# Reading a minibinder interface on CsoR

The surface covered by this binder lies along the C-terminal helices of the copper-sensing transcriptional repressor CsoR, the loop between them and the tail of the chain. It mixes hydrophobic side chains with charged ones. The binder is a 93-residue protein with four helices.

Target sequence: MTGRATAPQAETTPHPGESCHSHGPDHLCMPEEARRKAARRLAIARGHLESVRKSLEDPDVYCVDVLKQLKAVQGALQGAAGVVLRGHLESHVATAHERGDEQRIVDELMEVFKYT

Starting binder: SPMSLSELKAELVAIIAEISGSPALVIVFIEQFMKAWRELRRLRNGQEEEEDDEEEEAAAAAEAALSGGEAERVRRMRELLKELFDEIVEEAQ

Predicted starting complex, target first:
């Protein structure tokens, strides 16, 4: 395991002619950098959420502090979602004319709004 | 008069086709889209205060370098995205 050297694939955007095979036939893929950044943000949010959960073991925990921390965790999750969406757009909008799939890009964006 | 969701989606398809070969317009489009999407999330889920200032600055620089025709296209893109998100918010109500 060479975790220090192989974690970042410097240019992990799918090659234009090969992008449809990296995640299945009906979906556009996202760049490795965006996946890694989003995963890191989620790991941090998970740790923050766990800290909030543990604070509830204290019978004297302050309700307003818990609510503030939960709002902060929600913000972190929204940030991770932003990294995912930006990576999707960066991967696909710039090269849409090469693939001719502008309708597919729009259809996927409409699906994204269901999870917003 | 406001466009229907179907018309808005068709216009978005056309915009993506038009800008796809222009790096500056793509940068501006992505930032406009991300801003609108973040605002939608604020409306649905509460305050989200942090923005990526570097990306915003890059988009502003790209927008400032556009020709008059490209700048008009950006204004139309911004208006279209606002209408699209307003429709999505209303449908979610």
């Amino acid at each position: 395991m060479t975790g220090r050297a192989t974690a970042p694939q410097a240019e992990t955007t799918p090659h234009p002619g090969e992008s449809c095979h990296s995640h299945g036939p009906d979906h556009l893929c996202m760049p490795e950098e965006a996946r890694r950044k989003a995963a890191r943000r989620l790991a941090i949010a998970r740790g923050h959420l766990e800290s909030v959960r543990k604070s509830l073991e204290d019978p004297d925990v302050y309700c307003v502090d818990v609510l503030k921390q939960l709002k902060a965790v929600q913000g972190a999750l929204q940030g991770a979602a932003g990294v995912v969406l930006r990576g999707h757009l960066e991967s696909h909008v710039a090269t849409a004319h090469e693939r001719g799939d502008e309708q597919r890009i729009v259809d996927e964006l409409m699906e994204v709004f269901k999870y917003t | 008069s406001p466009m229907s969701l179907s018309e808005l989606k068709a216009e978005l398809v056309a915009i993506i086709a038009e800008i796809s070969g222009s790096p500056a317009l793509v940068i501006v489009f992505i930032e406009q889209f991300m801003k609108a999407w973040r605002e939608l999330r604020r409306l649905r889920n509460g305050q989200e205060e942090e923005e990526d200032d570097e990306e915003e600055e890059a988009a502003a620089a790209a927008e400032a370098a556009l020709s008059g025709g490209e700048a008009e296209r950006v204004r139309r893109m911004r208006e279209l995205l606002k209408e699209l998100f307003d429709e999505i918010v209303e449908e979610a109500q």

All structures here are computed, and each effect comes from a prediction of the interface, not a measurement. Every design makes substitutions in the baseline, the best binder so far, and is compared with it. They are carried forward only when a new baseline is named.

## The target's tail and final helix

Q: What follows from R44A in helix 2 and L84A in helix 4?

A: Predicted affinity decreases. The binder's Arg44 hydrogen-bonds to the backbone of target Phe113 and Thr116, whereas alanine makes no lasting contact. Ala84 still meets target Met110, but with a smaller side chain. Either truncation could be responsible.

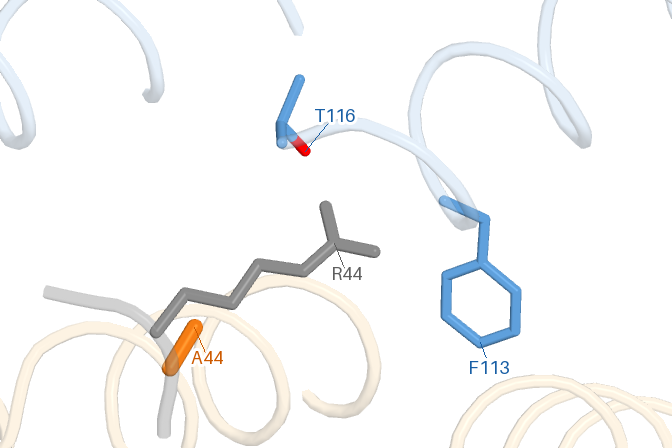
R44A beside target Phe113 and Thr116, with the old side chain gray, the new one orange and target residues blue. Throughout, dashed lines are the polar contacts of just the one model drawn; a bond that most other predictions lack is treated as absent in the text.

Q: How does the binder fare with K9E in helix 1 and L40Y in helix 2?

A: Predicted binding is about the same. Glu9 keeps lysine's contacts with target Val106 and Met110, while bringing a negative charge near target Asp107. Tyr40 retains leucine's contact with target Phe113 but loses Thr116.

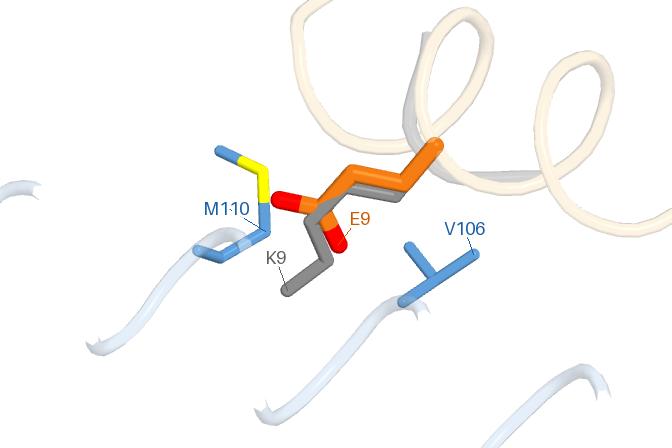
K9E with target Val106 and Met110.

## The helix 2 face and its flanks

Q: What is the effect of I16L in helix 1 with M34A in helix 2?

A: Predicted affinity decreases sharply. Leu16 adds target Val93, Ile105 and Val106 to isoleucine's contact with Glu102. However, Met34 lies across target Gly82, Leu85 and Arg86, and alanine only grazes the latter two. Glycine leaves room that a long side chain can fill, so lost packing is a plausible cause. The binder's Ser20 also loses hydrogen bonds to the backbone of target Val93 and Ala94.

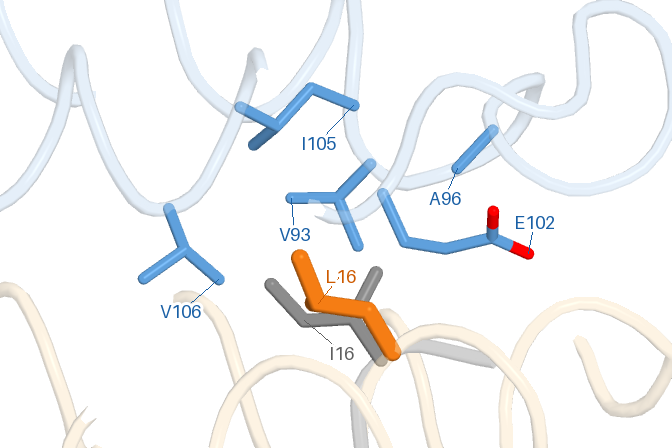
I16L among target Val93, Ala96, Glu102, Ile105 and Val106.

Q: What happens with E31D in helix 2 and G46M in the loop after it?

A: Predicted binding is much weaker. Asp31 preserves glutamate's salt bridge to target Arg86, and Met46 loses only glycine's faint contact with target Lys71. These local changes explain little. Replacing a flexible glycine or shortening the acid may shift the binder, since its Ser20 again loses the bonds to target Val93 and Ala94.

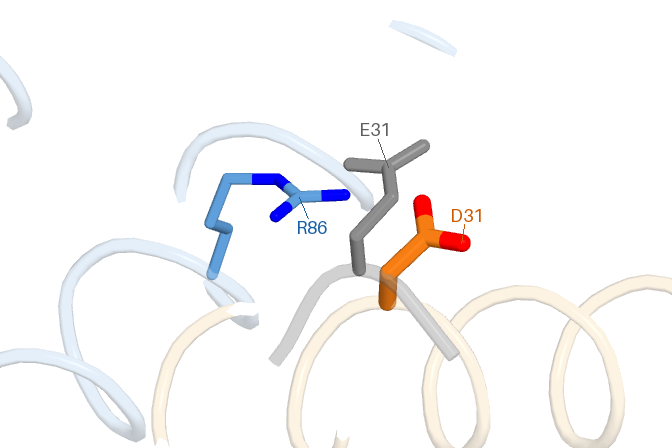
E31D next to target Arg86.

Q: What does K9E do when paired with F33Y in helix 2?

A: The pair is predicted to improve binding and becomes the baseline. The binder's Phe33 sits among target Leu85, Leu89, Leu109 and Phe113. Tyrosine keeps an aromatic ring there, trades Leu85 for Val112 and hydrogen-bonds to the backbone of Leu109. Glu9 stays against target Met110, near Asp107. The hydroxyl's new bond is a likely source of the gain, though F33Y is not tested alone.

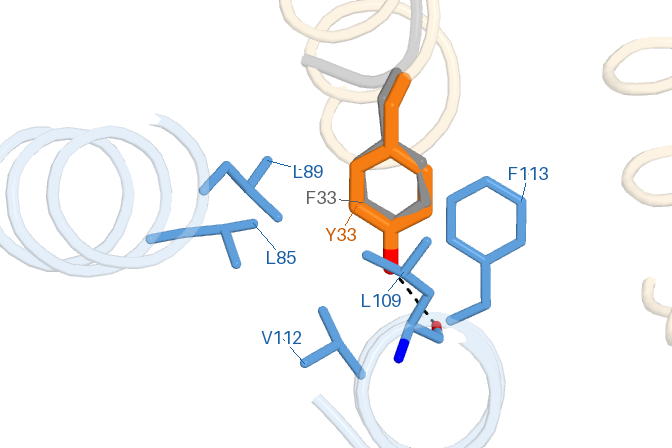
F33Y among target Leu85, Leu89, Leu109, Val112 and Phe113.

Q: How do L40Y and the loop substitution Q47S affect this baseline?

A: The predicted effect is negative. Tyr40 contacts target Phe113 just as leucine does. Gln47 rests against target Gln78, while the shorter serine only brushes target Lys71 and Gln74. Because L40Y appeared earlier in a neutral pair, the lost reach at position 47 is the likelier cause.

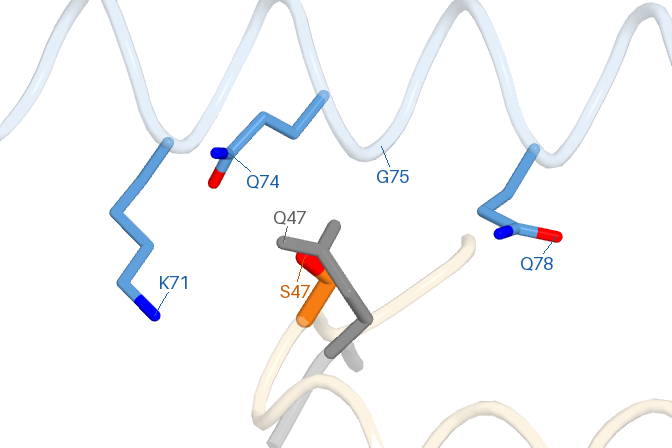
Q47S near target Lys71, Gln74, Gly75 and Gln78.

## The helix 1 edge

Q: What comes of adding positive charges to helix 1 through V13K and A17R?

A: Predicted affinity is essentially unchanged. Lys13 covers target Glu102, Gln103 and Val106 as valine does, and Arg17 turns alanine's simple contact with Glu102 into a salt bridge. Water may compete for these charges, leaving little net gain.

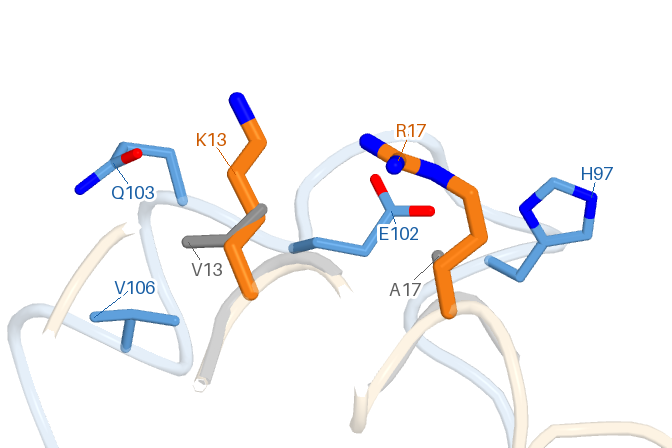
V13K and A17R facing target His97, Glu102, Gln103 and Val106.

Q: And what about E9D with A17L, both in helix 1?

A: The predicted effect is neutral. Asp9 gives up target Met110, gains Val106 and a hydrogen bond to Gln103, and remains near the negative Asp107. Leu17 touches target Glu102, as alanine does. The binder's Glu31 loses its salt bridge to target Arg86 while its Glu54 gains one, perhaps in compensation.

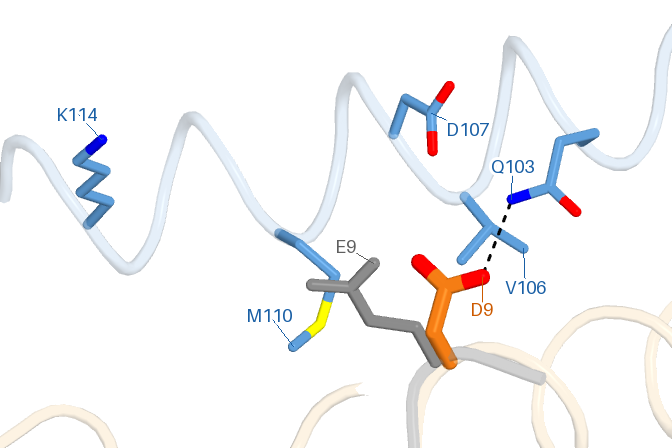
E9D with target Gln103, Val106, Asp107, Met110 and Lys114.

## The end of helix 2 and its surroundings

Q: What results from R41P in helix 2 and E49S in the following loop?

A: These substitutions are predicted to impair binding severely. The binder's Arg41 spans target Gln78 and Thr116, but proline retains only Gln78. Ser49 scarcely reaches Gln78, which glutamate lies against. Proline lacks the backbone NH that a helix needs and may distort this one, consistent with the binder's Arg44 losing its bond to target Phe113.

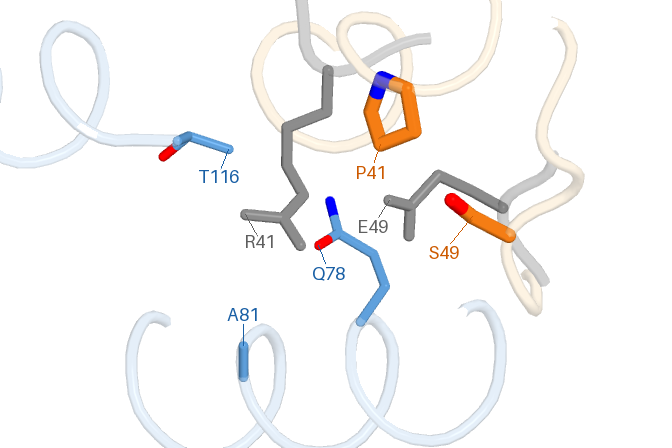
R41P and E49S near target Gln78, Ala81 and Thr116.

Q: How does helix 2 respond to R41W and N45K?

A: Predicted binding is weaker. Trp41 keeps arginine's contacts with target Gln78 and Thr116, and Lys45 skims Thr116 where asparagine has no regular partner. The contacts offer no clear explanation, although a bulky ring may suit these polar neighbours poorly.

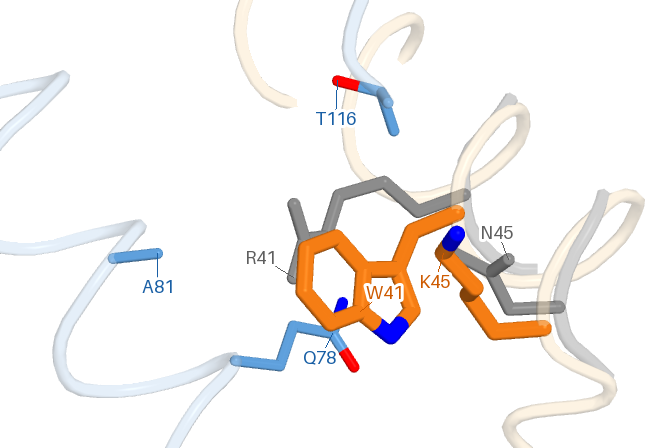
R41W and N45K near target Gln78, Ala81 and Thr116.

Q: What follows from reversing two charges, with E9R in helix 1 and E50R in the loop after helix 2?

A: Predicted affinity holds roughly level. Arg9 keeps target Met110 and replaces glutamate's like-charge pairing with target Asp107 by a salt bridge. Arg50, however, loses glutamate's salt bridge to the target's own Arg41. The changes may cancel, or both may matter little.

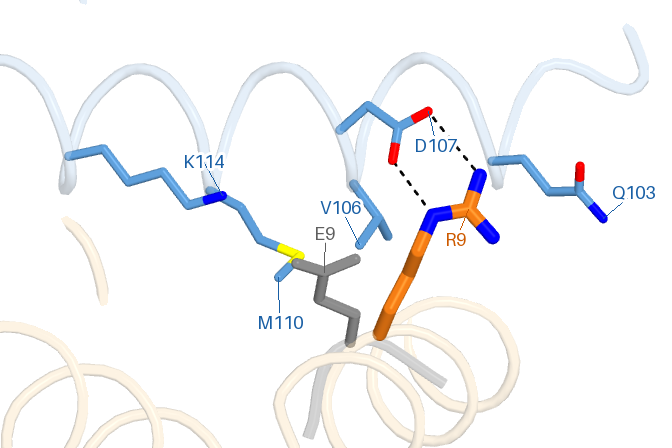
E9R with target Gln103, Val106, Asp107, Met110 and Lys114.

Q: What is the outcome of L5Y in helix 1 with L40V in helix 2?

A: Predicted affinity decreases. Tyr5 settles against target Met110, which leucine hardly touches, and Val40 still meets target Phe113. The contacts do not account for the decline. Valine's shorter reach and lower helix propensity are possible reasons, but Tyr5 cannot be excluded.

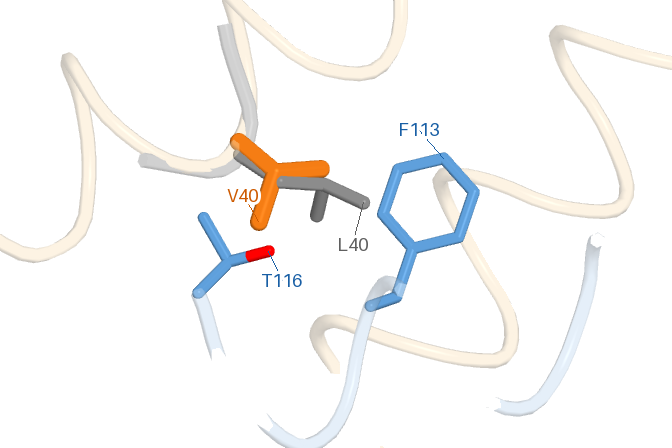
L40V beside target Phe113 and Thr116.

Q: What do A36V and R41Q, both in helix 2, bring?

A: Predicted binding is stronger, and this design becomes the baseline. Val36 offers target Phe113 more hydrophobic surface than alanine. Gln41 keeps arginine's contact with target Gln78 and hydrogen-bonds to the backbone of Thr116. Elsewhere, the binder's Leu81 reaches target Phe113, its Trp37 reaches target Gln78, and its Glu9 forms a salt bridge to target Lys114. Either substitution, or both, may improve the fit around the target's tail.

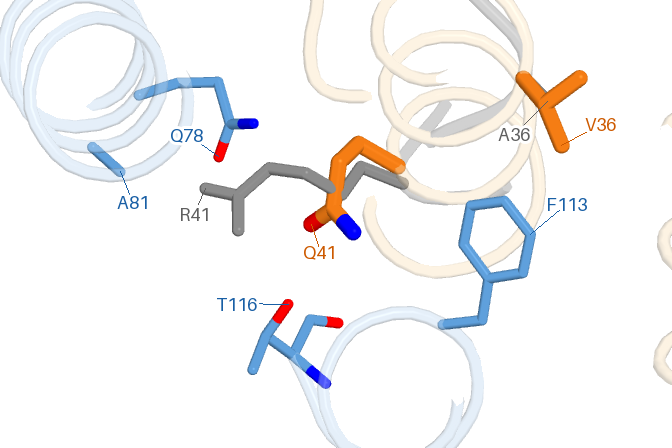
R41Q and A36V with target Gln78, Ala81, Phe113 and Thr116.

## Helix 3 and the polar rim

Q: What happens with S6P in helix 1 and E55G in helix 3?

A: The predicted effect is neutral. Neither serine nor proline at position 6 engages the target. Gly55 loses glutamate's salt bridge to target Arg86, but also removes a negative charge near target Glu90. The binder's Asp52 takes up a bridge to Arg86, suggesting that nearby acids can stand in for one another.

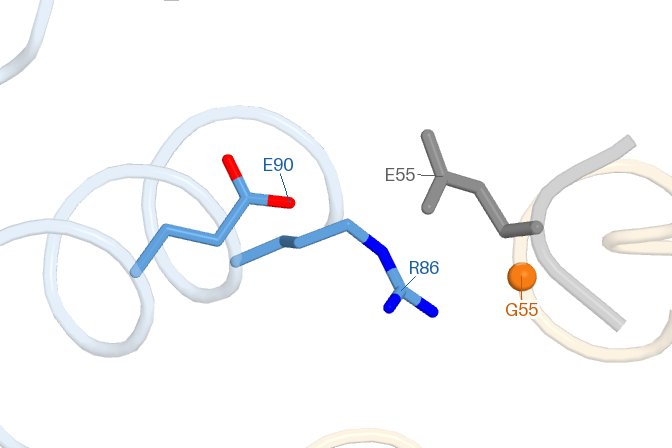
E55G near target Arg86 and Glu90.

Q: How does the binder fare with R38Q in helix 2 and E55D?

A: Predicted binding barely changes. Gln38 removes a positive charge near target Arg86 and makes no contact of its own. Asp55 keeps glutamate's bridge to Arg86 and its proximity to target Glu90. Any repulsion from the binder's Arg38 therefore seems minor.

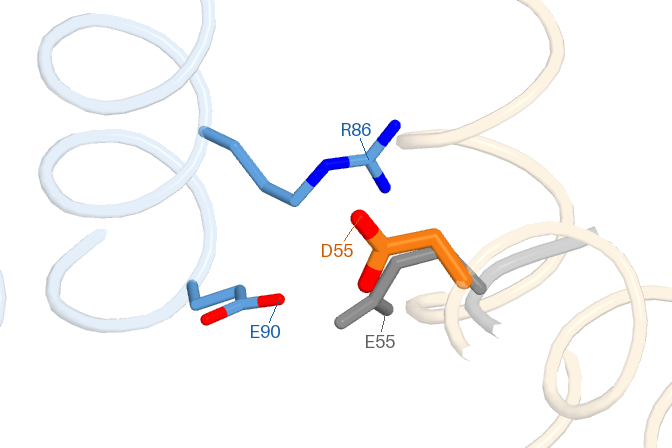
E55D near target Arg86 and Glu90.

Q: What does I16L do alongside E87K in helix 4?

A: Predicted affinity stays about the same. Leu16 adds target Ile105 and Val106 to the existing Glu102 contact, and position 87 stays clear of the target with either charge. This tolerance points to M34A as the cause of the earlier sharp decrease, although the baseline has since changed.

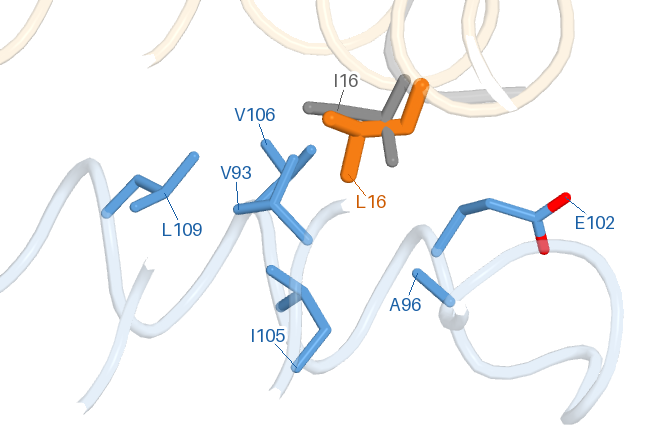
I16L among target Val93, Ala96, Glu102, Ile105, Val106 and Leu109.

Q: What is the effect of R44W in helix 2 with E55D?

A: Predicted binding is comparable to the baseline's. Trp44 loses arginine's hydrogen bonds to the backbone of target Phe113 and Lys114 and only grazes Phe113. Asp55 keeps the bridge to target Arg86. Those hydrogen bonds thus appear dispensable here, so the earlier decrease with R44A and L84A may reflect lost bulk at either position.

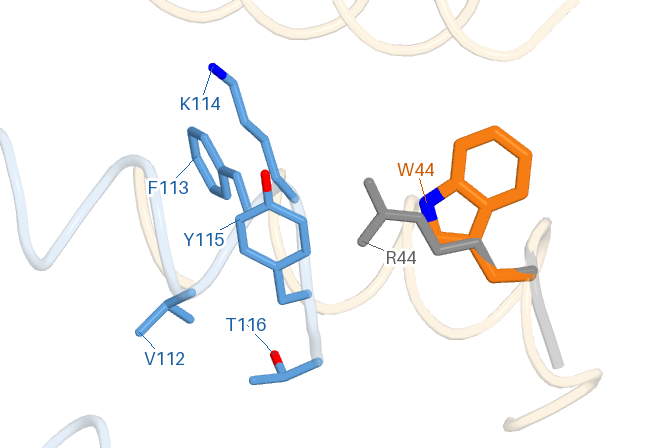
R44W beside target Val112, Phe113, Lys114, Tyr115 and Thr116.

## The whole interface

The best design overall carries K9E, F33Y, A36V and R41Q. Its interface is modelled with confidence, and its predicted binding is stronger than the starting binder's.

Final binder: SPMSLSELEAELVAIIAEISGSPALVIVFIEQYMKVWRELQRLRNGQEEEEDDEEEEAAAAAEAALSGGEAERVRRMRELLKELFDEIVEEAQ

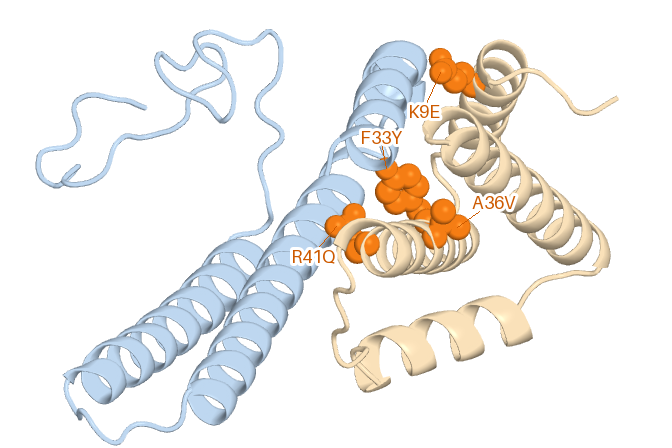
The final complex, with the target pale blue, the binder pale orange and side chains that differ from the start as orange spheres.

## What CsoR wants from a binder

The predictions favor a hydrophobic helix 2 face against target Leu85, Leu89, Leu109 and Phe113. On the binder, that means an aromatic ring with a hydrogen-bond donor at position 33 and a long nonpolar side chain at 34. Trp37, never substituted, stretches from target Gln78 to the tail. Val36 and Leu40 join helix 4's Leu81, Leu84 and Ile88 around target Phe113.

Beside this core, the predictions favor a neutral polar side chain such as glutamine at binder position 41, and keeping the binder's Gly46 and Gln47 in the loop. Binder positions 9, 13, 17, 38 and 55 accept varied side chains, and designs that add salt bridges or relieve like charges there show no clear predicted gain.

Because the substitutions come in pairs, the warnings are inferences. The predictions argue against proline or tryptophan at binder position 41, against shrinking its Met34, Leu40 or Gln47, against cutting both 44 and 84 to alanine, and against combining E31D with G46M.